Designing a nanobody against a lincosamide nucleotidyltransferase

The target, a lincosamide nucleotidyltransferase from Weizmannia sp. CD-2023, possibly one domain of it: MTKKEHTTITELFQVLDLLESLDMQFWLDGGWGVDVLYGQQTRLHRDIDIDFDANYTDQLLDLLQERGYQIETNWLPTRVELYSKELGYIDIHPFCLECGRHFQTSRLGWRLV

The starting nanobody: QVQLVESGGGSVQAGGSLRLSCAASGSIDSNSLTGWYRQAPGKQRELVAAIMSDGITEYADFVKGRFTISRDNAKNTVYLQMNSLKPEDTAVYYCKALSFRRSGGYLSYGYWGQGTQVTVSS

Computed backbone of the complex, before any changes:
């Protein structure tokens, strides 16, 4: 069975609706984040990239796995990549609200908080 | 604050048409991505169609070309034209929009309207 190569606007809505069910702060980042901000889809996106309140890491992973996501890459505390046949790839990135940064960056990965 | 108001619902015979409107008012924060959802009694709310402000659209498989989503950026309004209506289309229809907050890189998720009832009689 071939894995999804891209995520769609429909899948983006479905993923965001799922995440909303947690009372958790999160942000859309990456290529989808840029395209939604700009109001134009500039390319096909493989992943939906999410930054989220690191305090919810276990709850978010449980929710995603209950929805049929399986962990493909576990690089906690930096990121986890998961895949679902229904919804495609998601990359989740823990964010420390108290310190205003991701837990790990290989360089200056972001400049806004 | 963005406010969404759905309108255009009503009762119609099978095979008929309705046009729903989702008017947005409020700040100029991006409403670049809007979706129409529906919820029939006793069922989960489901996405029907979505549109980005550049005009790219997507549809659920069950619409089968019967529905068309469109937008008028000047009026800040998104439409759902529903043709060839079937009794199975009976539901409350909701619109949802994404809003982006510039400060902090934060995407404020999501504003819902109050819903508009569509009833299709056989």
């Amino acid at each position: 069975m071939t894995k999804k190569e891209h995520t769609t606007i429909t899948e983006l809505f479905q993923v965001l609706d799922l995440l909303e069910s947690l009372d958790m702060q999160f942000w859309l980042d990456g290529g989808w984040g840029v395209d939604v901000l700009y109001g134009q889809q500039t390319r096909l996106h493989r992943d939906i990239d999410i930054d989220f309140d690191a305090n919810y890491t276990d709850q978010l992973l449980d929710l995603l796995q209950e929805r049929g996501y399986q962990i493909e890459t576990n690089w906690l505390p930096t990121r986890v990549e998961l895949y679902s046949k229904e919804l495609g790839y998601i990359d989740i990135h823990p964010f420390c609200l108290e310190c205003g940064r991701h837990f790990q960056t290989s360089r200056l990965g972001w400049r806004l908080v | 604050q963005v406010q969404l108001v759905e309108s255009g619902g009503g009762s119609v015979q099978a095979g008929g048409s309705l046009r729903l409107s989702c008017a947005a008012s409020g700040s100029i924060d991006s409403n670049s991505l809007t979706g129409w959802y529906r919820q029939a009694p006793g069922k989960q709310r489901e996405l029907v169609a979505a549109i980005m402000s550049d005009g790219i659209t997507e549809y659920a498989d069950f619409v089968k070309g019967r529905f068309t989503i469109s937008r008028d950026n000047a009026k800040n309004t998104v439409y759902l034209q529903m043709n060839s209506l079937k009794p199975e289309d009976t539901a409350v229809y909701y619109c949802k929009a994404l809003s982006f907050r510039r400060s902090g890189g934060y995407l404020s998720y999501g504003y819902w309207g109050q819903g508009t009832q569509v009833t299709v009689s056989s």

The site centred on a target helix bearing hydrophobic Ile9, Phe13 and Leu16 alongside acidic Asp17 and Glu20. Nearby lay a strand (Phe26 to Leu28) and a second helix (Val36, Leu37) leading into a loop (Gly39 to Gln41). The nanobody's CDR1 and framework covered target Phe13, CDR2 met the loop and the start of the first helix, and CDR3 reached the acidic pair and the strand.

All structures and binding outcomes here were computed, and none was checked by experiment. Residues are numbered sequentially along each chain, without an antibody numbering scheme. Every edit was made in the nanobody, starting from the best design so far.

Round 1. With asparagine in place of both Ser53 and Asp54 in CDR2, and arginine in place of Leu98 in CDR3, predicted binding was weaker. Arg98 formed salt bridges with target Asp17 and Glu20 but gave up leucine's packing on target Phe13. Asn53 lost a hydrogen bond to target Gly39, and the pose shifted. The new charge pairs may not have repaid these losses.

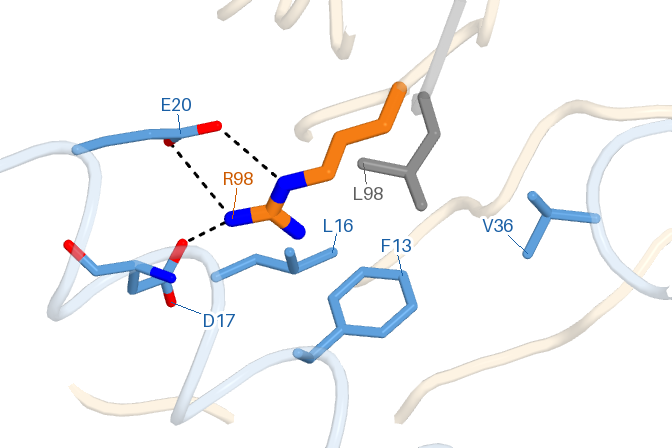
Arginine in place of Leu98 near target Phe13, Asp17 and Glu20, with the old side chain gray, the new one orange and target residues blue. Throughout, dashed lines are the polar contacts of just the one model drawn; the text goes by what most predictions agree on, which may be fewer bonds.

Round 2. Glutamine in place of Gly35 (CDR1), asparagine in place of Glu58 (CDR2) and tyrosine in place of Phe100 (CDR3) brought a large predicted loss. No reliable pose emerged, so the cause was unclear. Gly35 had grazed target Phe13, while Glu58 had hydrogen-bonded to target Ile9 and Thr10.

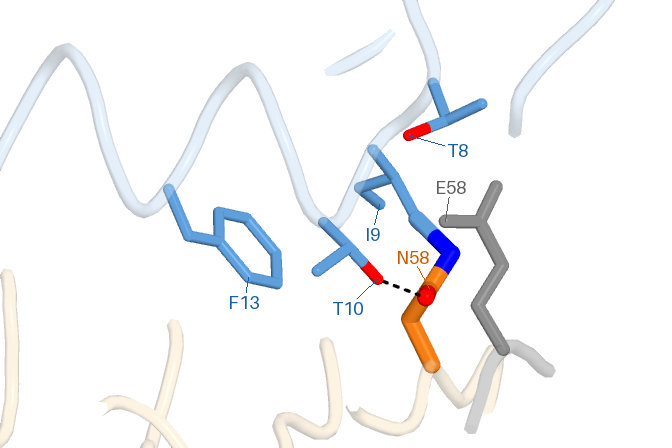
Asparagine in place of Glu58, with target Thr8, Ile9 and Thr10.

Round 3. Glutamine in place of Asp54, isoleucine in place of Phe100 and lysine in place of CDR3's Tyr109 left predicted affinity about the same. Gln54 kept the backbone hydrogen bond to target Gly39, and Ile100 packed on target Val36 and Leu37. Lys109 gave up tyrosine's packing and its bond to target Asp17, which were perhaps dispensable or offset elsewhere. The edits were not kept.

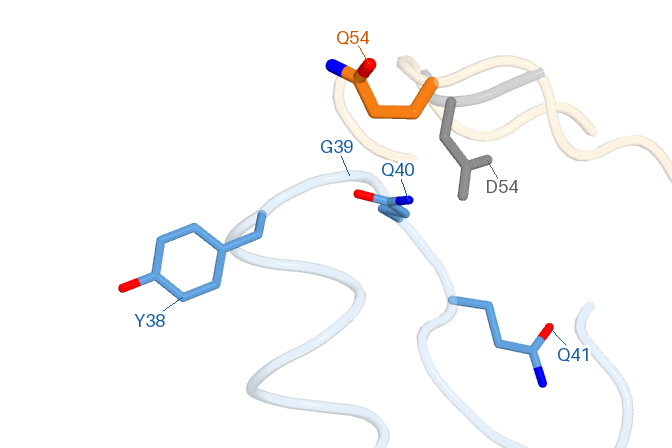
Glutamine in place of Asp54, with target Tyr38 to Gln41.

Round 4. Given phenylalanine in place of both Leu33 (CDR1) and Asp54, and glutamate in place of Tyr106 (CDR3), the nanobody was far less likely to bind, by the model. Leu33 had rested on target Ile9 and Phe13, and Tyr106 on target Trp27. Added bulk or charge could have disturbed these nonpolar contacts, but there was no dependable pose to inspect.

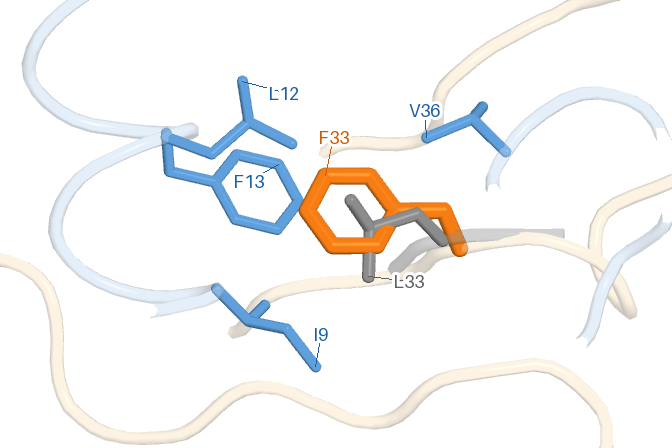
Phenylalanine in place of Leu33, laid onto the earlier pose, with target Ile9, Leu12, Phe13 and Val36.

Round 5. Arginine in place of Glu58, histidine in place of Leu107 (CDR3) and phenylalanine in place of Tyr109 made little difference to predicted binding. Arg58 still packed on target Thr8 and Ile9, without glutamate's hydrogen bonds. His107 touched target Trp27 instead of Leu28, and Phe109 only brushed target Glu20. The hydrogen bonds from positions 58 and 109 thus seemed inessential. The best design so far stood.

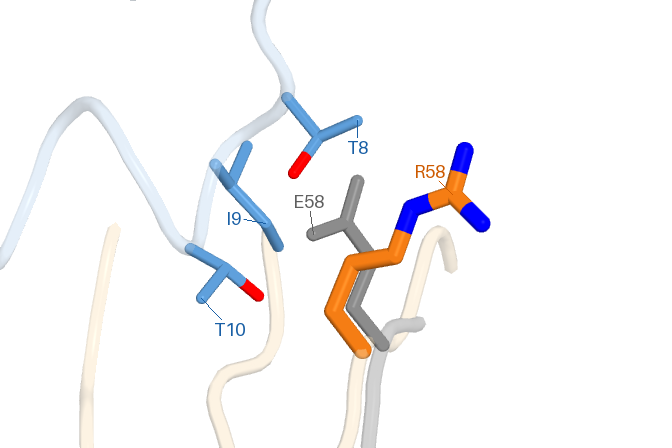
Arginine in place of Glu58, with target Thr8, Ile9 and Thr10.

Round 6. Predicted affinity was much lower with glutamate in place of Gly35, glycine in place of Ser53 and alanine in place of Glu58. The model settled on no convincing pose. As in round 2, position 35 had acquired a long side chain and position 58 had been shortened, so these suspects could not be separated.

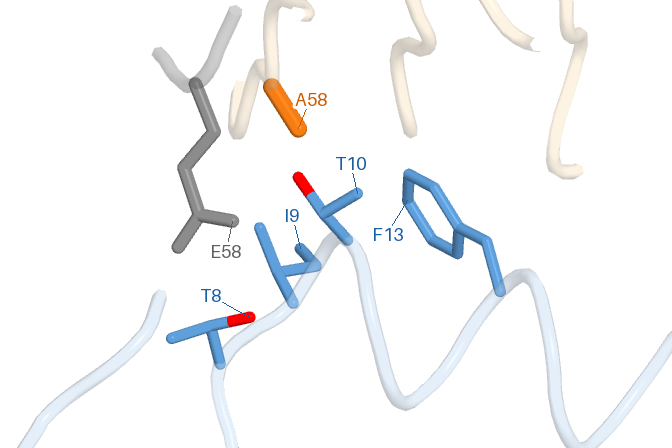
Alanine in place of Glu58, with target Thr8, Ile9 and Thr10.

Round 7. Phenylalanine in place of both Leu33 and Glu58, with tyrosine in place of Leu107, gave a predicted loss. Phe33 spread its contacts to target Trp32, Asp35, Val36, Gly39 and Gln40. However, the pose moved, and nanobody Asp54 lost its backbone bond to target Gly39. The ring may have gained its contacts by displacing CDR2.

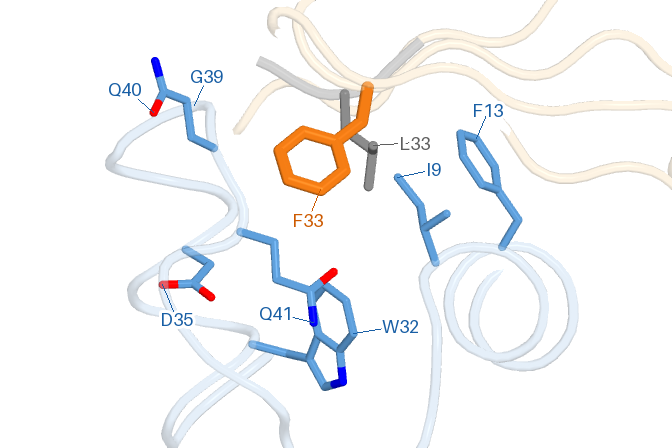
Phenylalanine in place of Leu33, with target Ile9, Phe13, Trp32, Asp35 and Gly39.

Round 8. With alanine in place of Leu33, tryptophan in place of Thr34 (CDR1) and tyrosine in place of Met52 (CDR2), predicted binding was far weaker. No trustworthy pose remained. Flexible Met52 had fitted between target Ile9 and the Gly39 loop, where a rigid ring might not, though either CDR1 edit could also have been responsible.

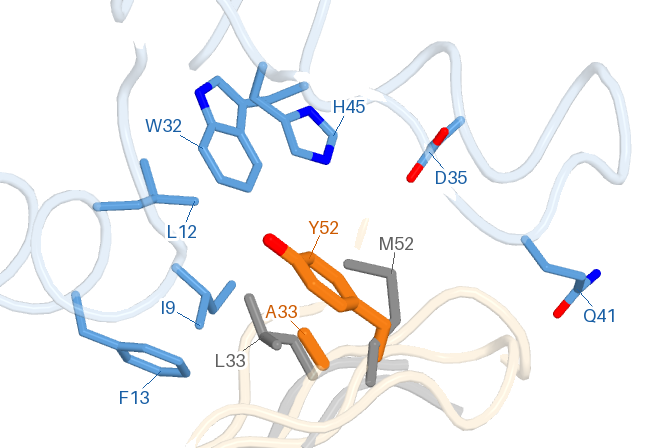
Tyrosine in place of Met52 and alanine in place of Leu33, with target Ile9, Phe13, Asp35 and Gln41.

Round 9. Tyrosine in place of Ser108, in CDR3, produced a predicted gain. Serine had made no lasting contact. Tyr108 packed on target Leu16 and Phe26, and its backbone hydrogen-bonded to that of Phe26. The ring probably covered a hydrophobic patch while helping CDR3 align with the strand. This became the best design so far.

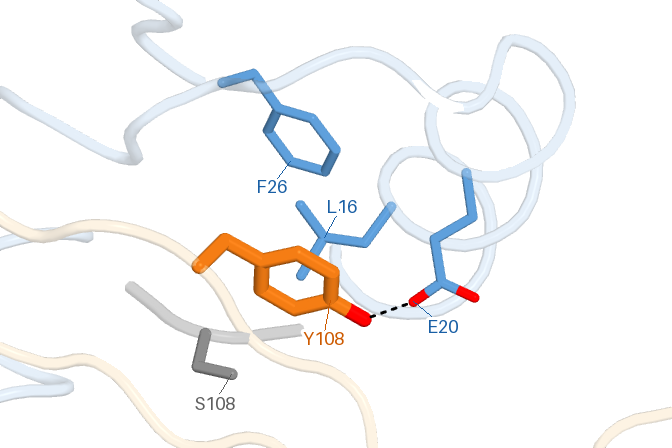
Tyrosine in place of Ser108, with target Leu16, Glu20 and Phe26.

Round 10. The variant with asparagine in place of Thr34, tyrosine in place of Leu98 and isoleucine in place of Phe100 was predicted to bind more weakly. Tyr98 kept leucine's packing and added hydrogen bonds to target Leu16 and Asp17. Ile100 touched target Leu37, whereas phenylalanine had by now settled on target Leu28 and Val36. Asn34 stayed marginal. These contacts did not clearly explain the loss.

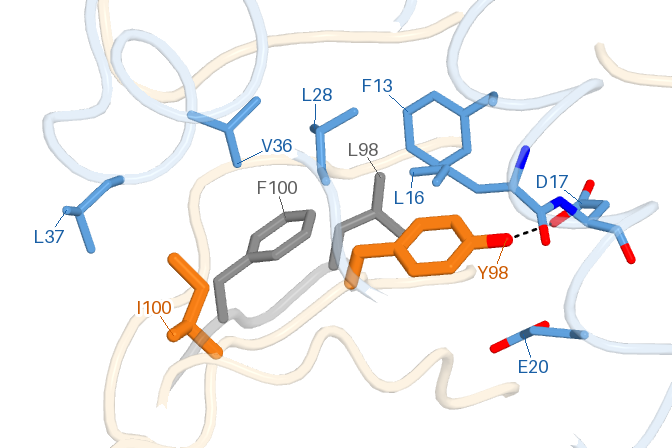
Tyrosine in place of Leu98 and isoleucine in place of Phe100, with target Phe13, Leu16, Asp17, Leu28 and Leu37.

Round 11. Isoleucine in place of Asp54, arginine in place of Lys96 (CDR3) and valine in place of Tyr108 lowered predicted affinity. Arg96 preserved the salt bridges to target Asp17 and Glu20. Val108 held the backbone bond to target Phe26 but no longer reached target Leu16, and Ile54 lost the backbone bond to target Gly39. Either loss could have mattered.

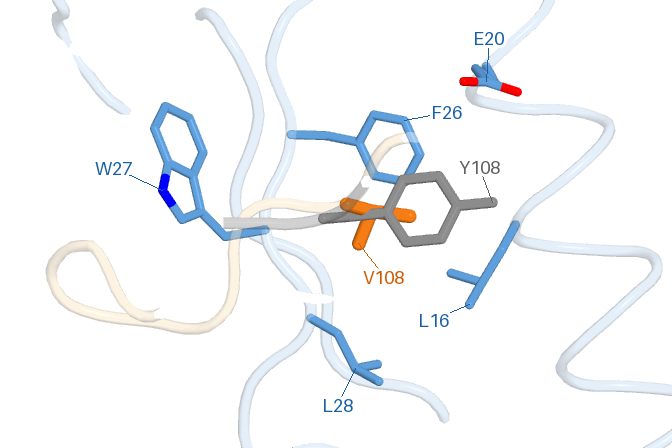
Valine in place of Tyr108, with target Leu16, Phe26, Trp27 and Leu28.

Round 12. Isoleucine in place of Leu98, threonine in place of Ser99 and leucine in place of Tyr106, all in CDR3, made predicted binding stronger. Ile98 kept leucine's contacts, and Thr99 stayed clear of the target. Leu106 retained the backbone bond to target Leu28 that Tyr106 had come to make, and added packing on that residue. Nanobody Ser103 gained a hydrogen bond to target Trp27. A closer fit along the strand was plausible, though no edit was isolated. All three were carried forward.

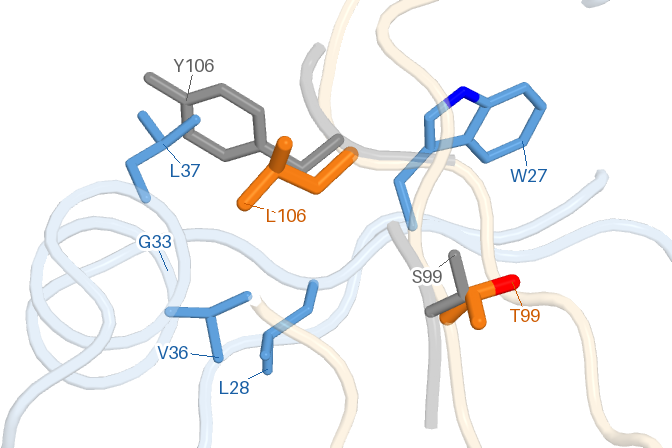
Leucine in place of Tyr106 and threonine in place of Ser99, with target Trp27, Leu28, Gly33 and Leu37.

Round 13. Asparagine in place of Ser103, in CDR3, left predicted affinity essentially unchanged. The hydrogen bond to target Trp27 persisted. It came from the nanobody's backbone, which probably explained why the side chain mattered little. Serine was retained.

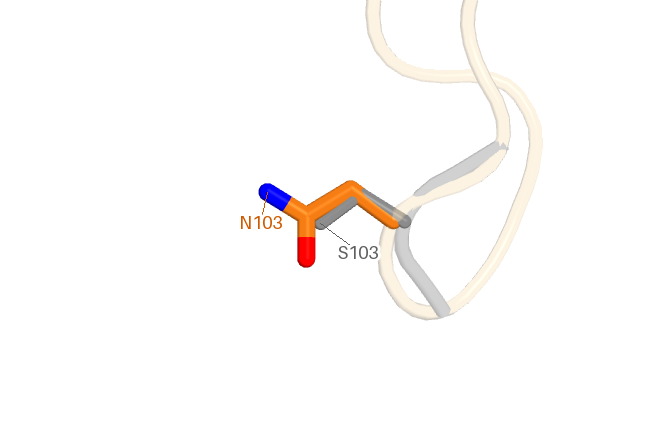
Asparagine in place of Ser103, with no target residue close enough to be drawn.

Round 14. Threonine in place of Gly35 caused a large predicted loss. Thr35 packed on target Phe13, which glycine had only grazed, but nanobody Asn31 and Asp54 lost hydrogen bonds to target Leu37 and Gln41. Glycine probably left room that Phe13 needed, an inference that also fitted rounds 2 and 6.

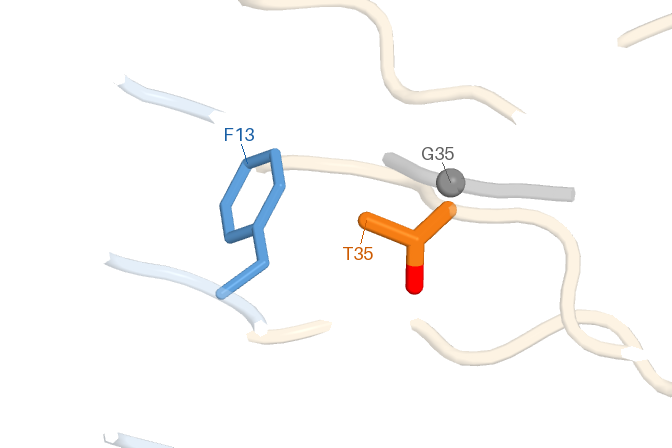
Threonine in place of Gly35, with target Phe13.

Round 15. With isoleucine in place of Leu106, the design was predicted to bind far more weakly. Ile106 kept the backbone bond to target Leu28 but lost the packing on it. Nanobody Ser103 and Tyr108 also lost their backbone bonds to the strand. Isoleucine branches nearer the backbone than leucine or tyrosine, and that shape may have pushed CDR3 out of alignment.

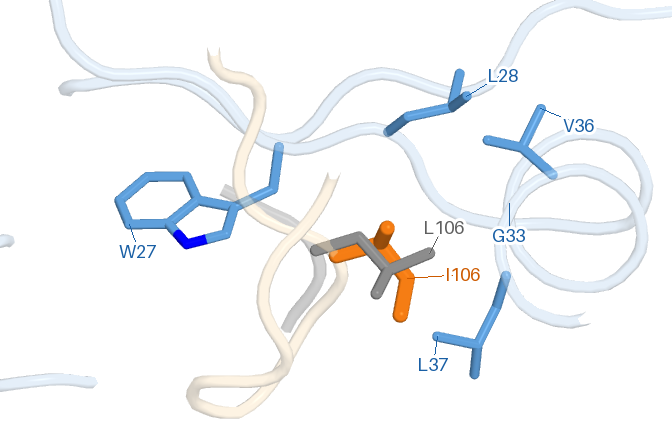
Isoleucine in place of Leu106, with target Trp27, Leu28, Gly33 and Leu37.

Round 16. Isoleucine in place of Asn31 (CDR1), valine in place of Ser53 and arginine in place of Asp54 raised predicted affinity. Ile31 gave up asparagine's hydrogen bonds to target Val36 and Leu37. Val53 now bonded backbone to backbone with target Gly39, while Arg54 kept its own bond there and extended its packing to target Tyr38. A snugger fit of CDR2 on the loop may have been responsible. The edits were kept together.

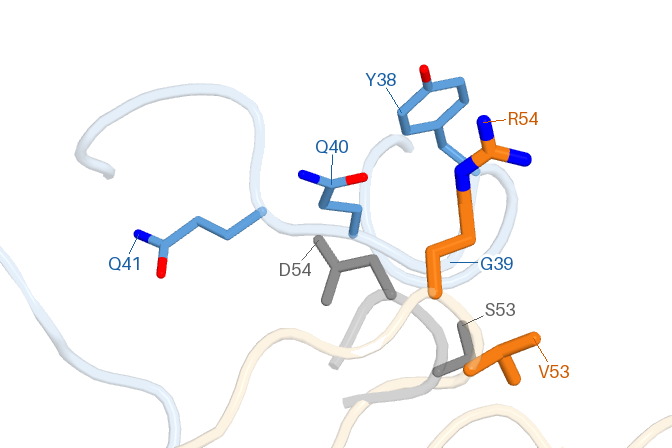
Arginine in place of Asp54 and valine in place of Ser53, with target Tyr38 to Gln41.

Round 17. Tyrosine in place of Leu33, with serine in place of both Leu107 and Gly110 in CDR3, left the nanobody much less likely to bind, by the model. No credible pose was found. Leu33 had packed on target Phe13 and Val36, and Leu107 on target Gln25 and Trp27. Crowding at the first position or lost packing at the second might have been the cause.

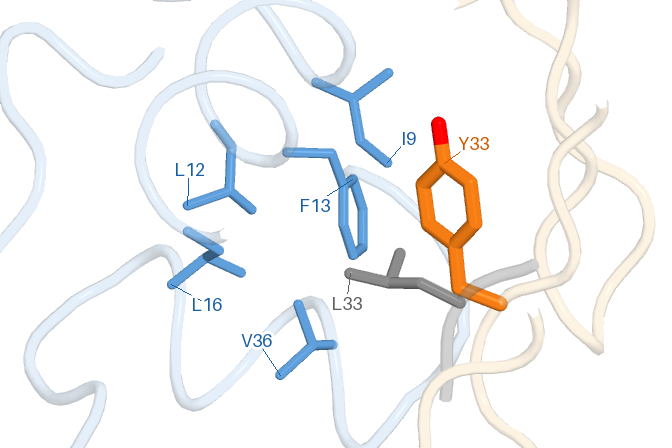
Tyrosine in place of Leu33, with target Ile9, Phe13, Leu16 and Val36.

The best design overall came from round 16 and combined the edits of rounds 9, 12 and 16. Its interface was modelled with confidence, and its predicted binding was far stronger than at the start.

Its sequence: QVQLVESGGGSVQAGGSLRLSCAASGSIDSISLTGWYRQAPGKQRELVAAIMVRGITEYADFVKGRFTISRDNAKNTVYLQMNSLKPEDTAVYYCKAITFRRSGGLLYYGYWGQGTQVTVSS

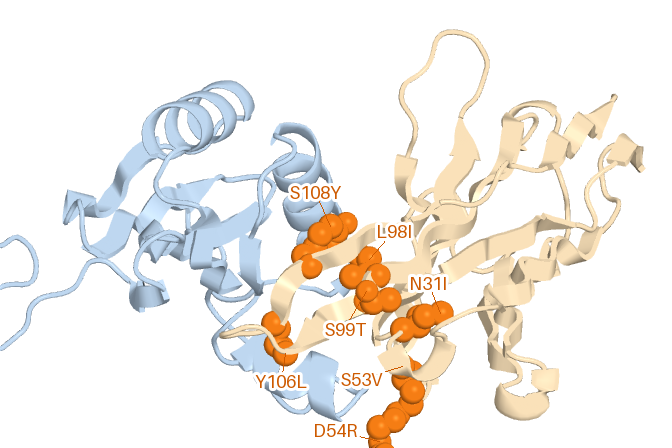
The final complex, with the target pale blue, the nanobody pale orange and side chains that differ from the start as orange spheres.

For this target, the predictions favored close nonpolar packing around its Phe13, supplied by nanobody Leu33, Tyr37, Leu47, Ala50 and Ile98, with glycine leaving space at position 35. A positive side chain at nanobody position 96 paired with target Asp17 and Glu20.

Along the target strand, they favored backbone hydrogen bonds supported by well-shaped side chains: leucine at nanobody position 106 against target Leu28, and tyrosine at 108 over target Leu16 and Phe26. At the target's Gly39 loop, they favored Met52 packing beside backbone bonds from Val53 and Arg54. Nanobody positions 58, 103 and 109 tolerated some substitutions.

The clearest things to avoid, by the model, were a side chain at position 35 and isoleucine at 106. Every variant that replaced Leu33, or put arginine or tyrosine at 98, also had weaker predicted binding, though always alongside other edits. The predictions favored added contacts mainly when the backbone bonds to the strand and loop stayed intact.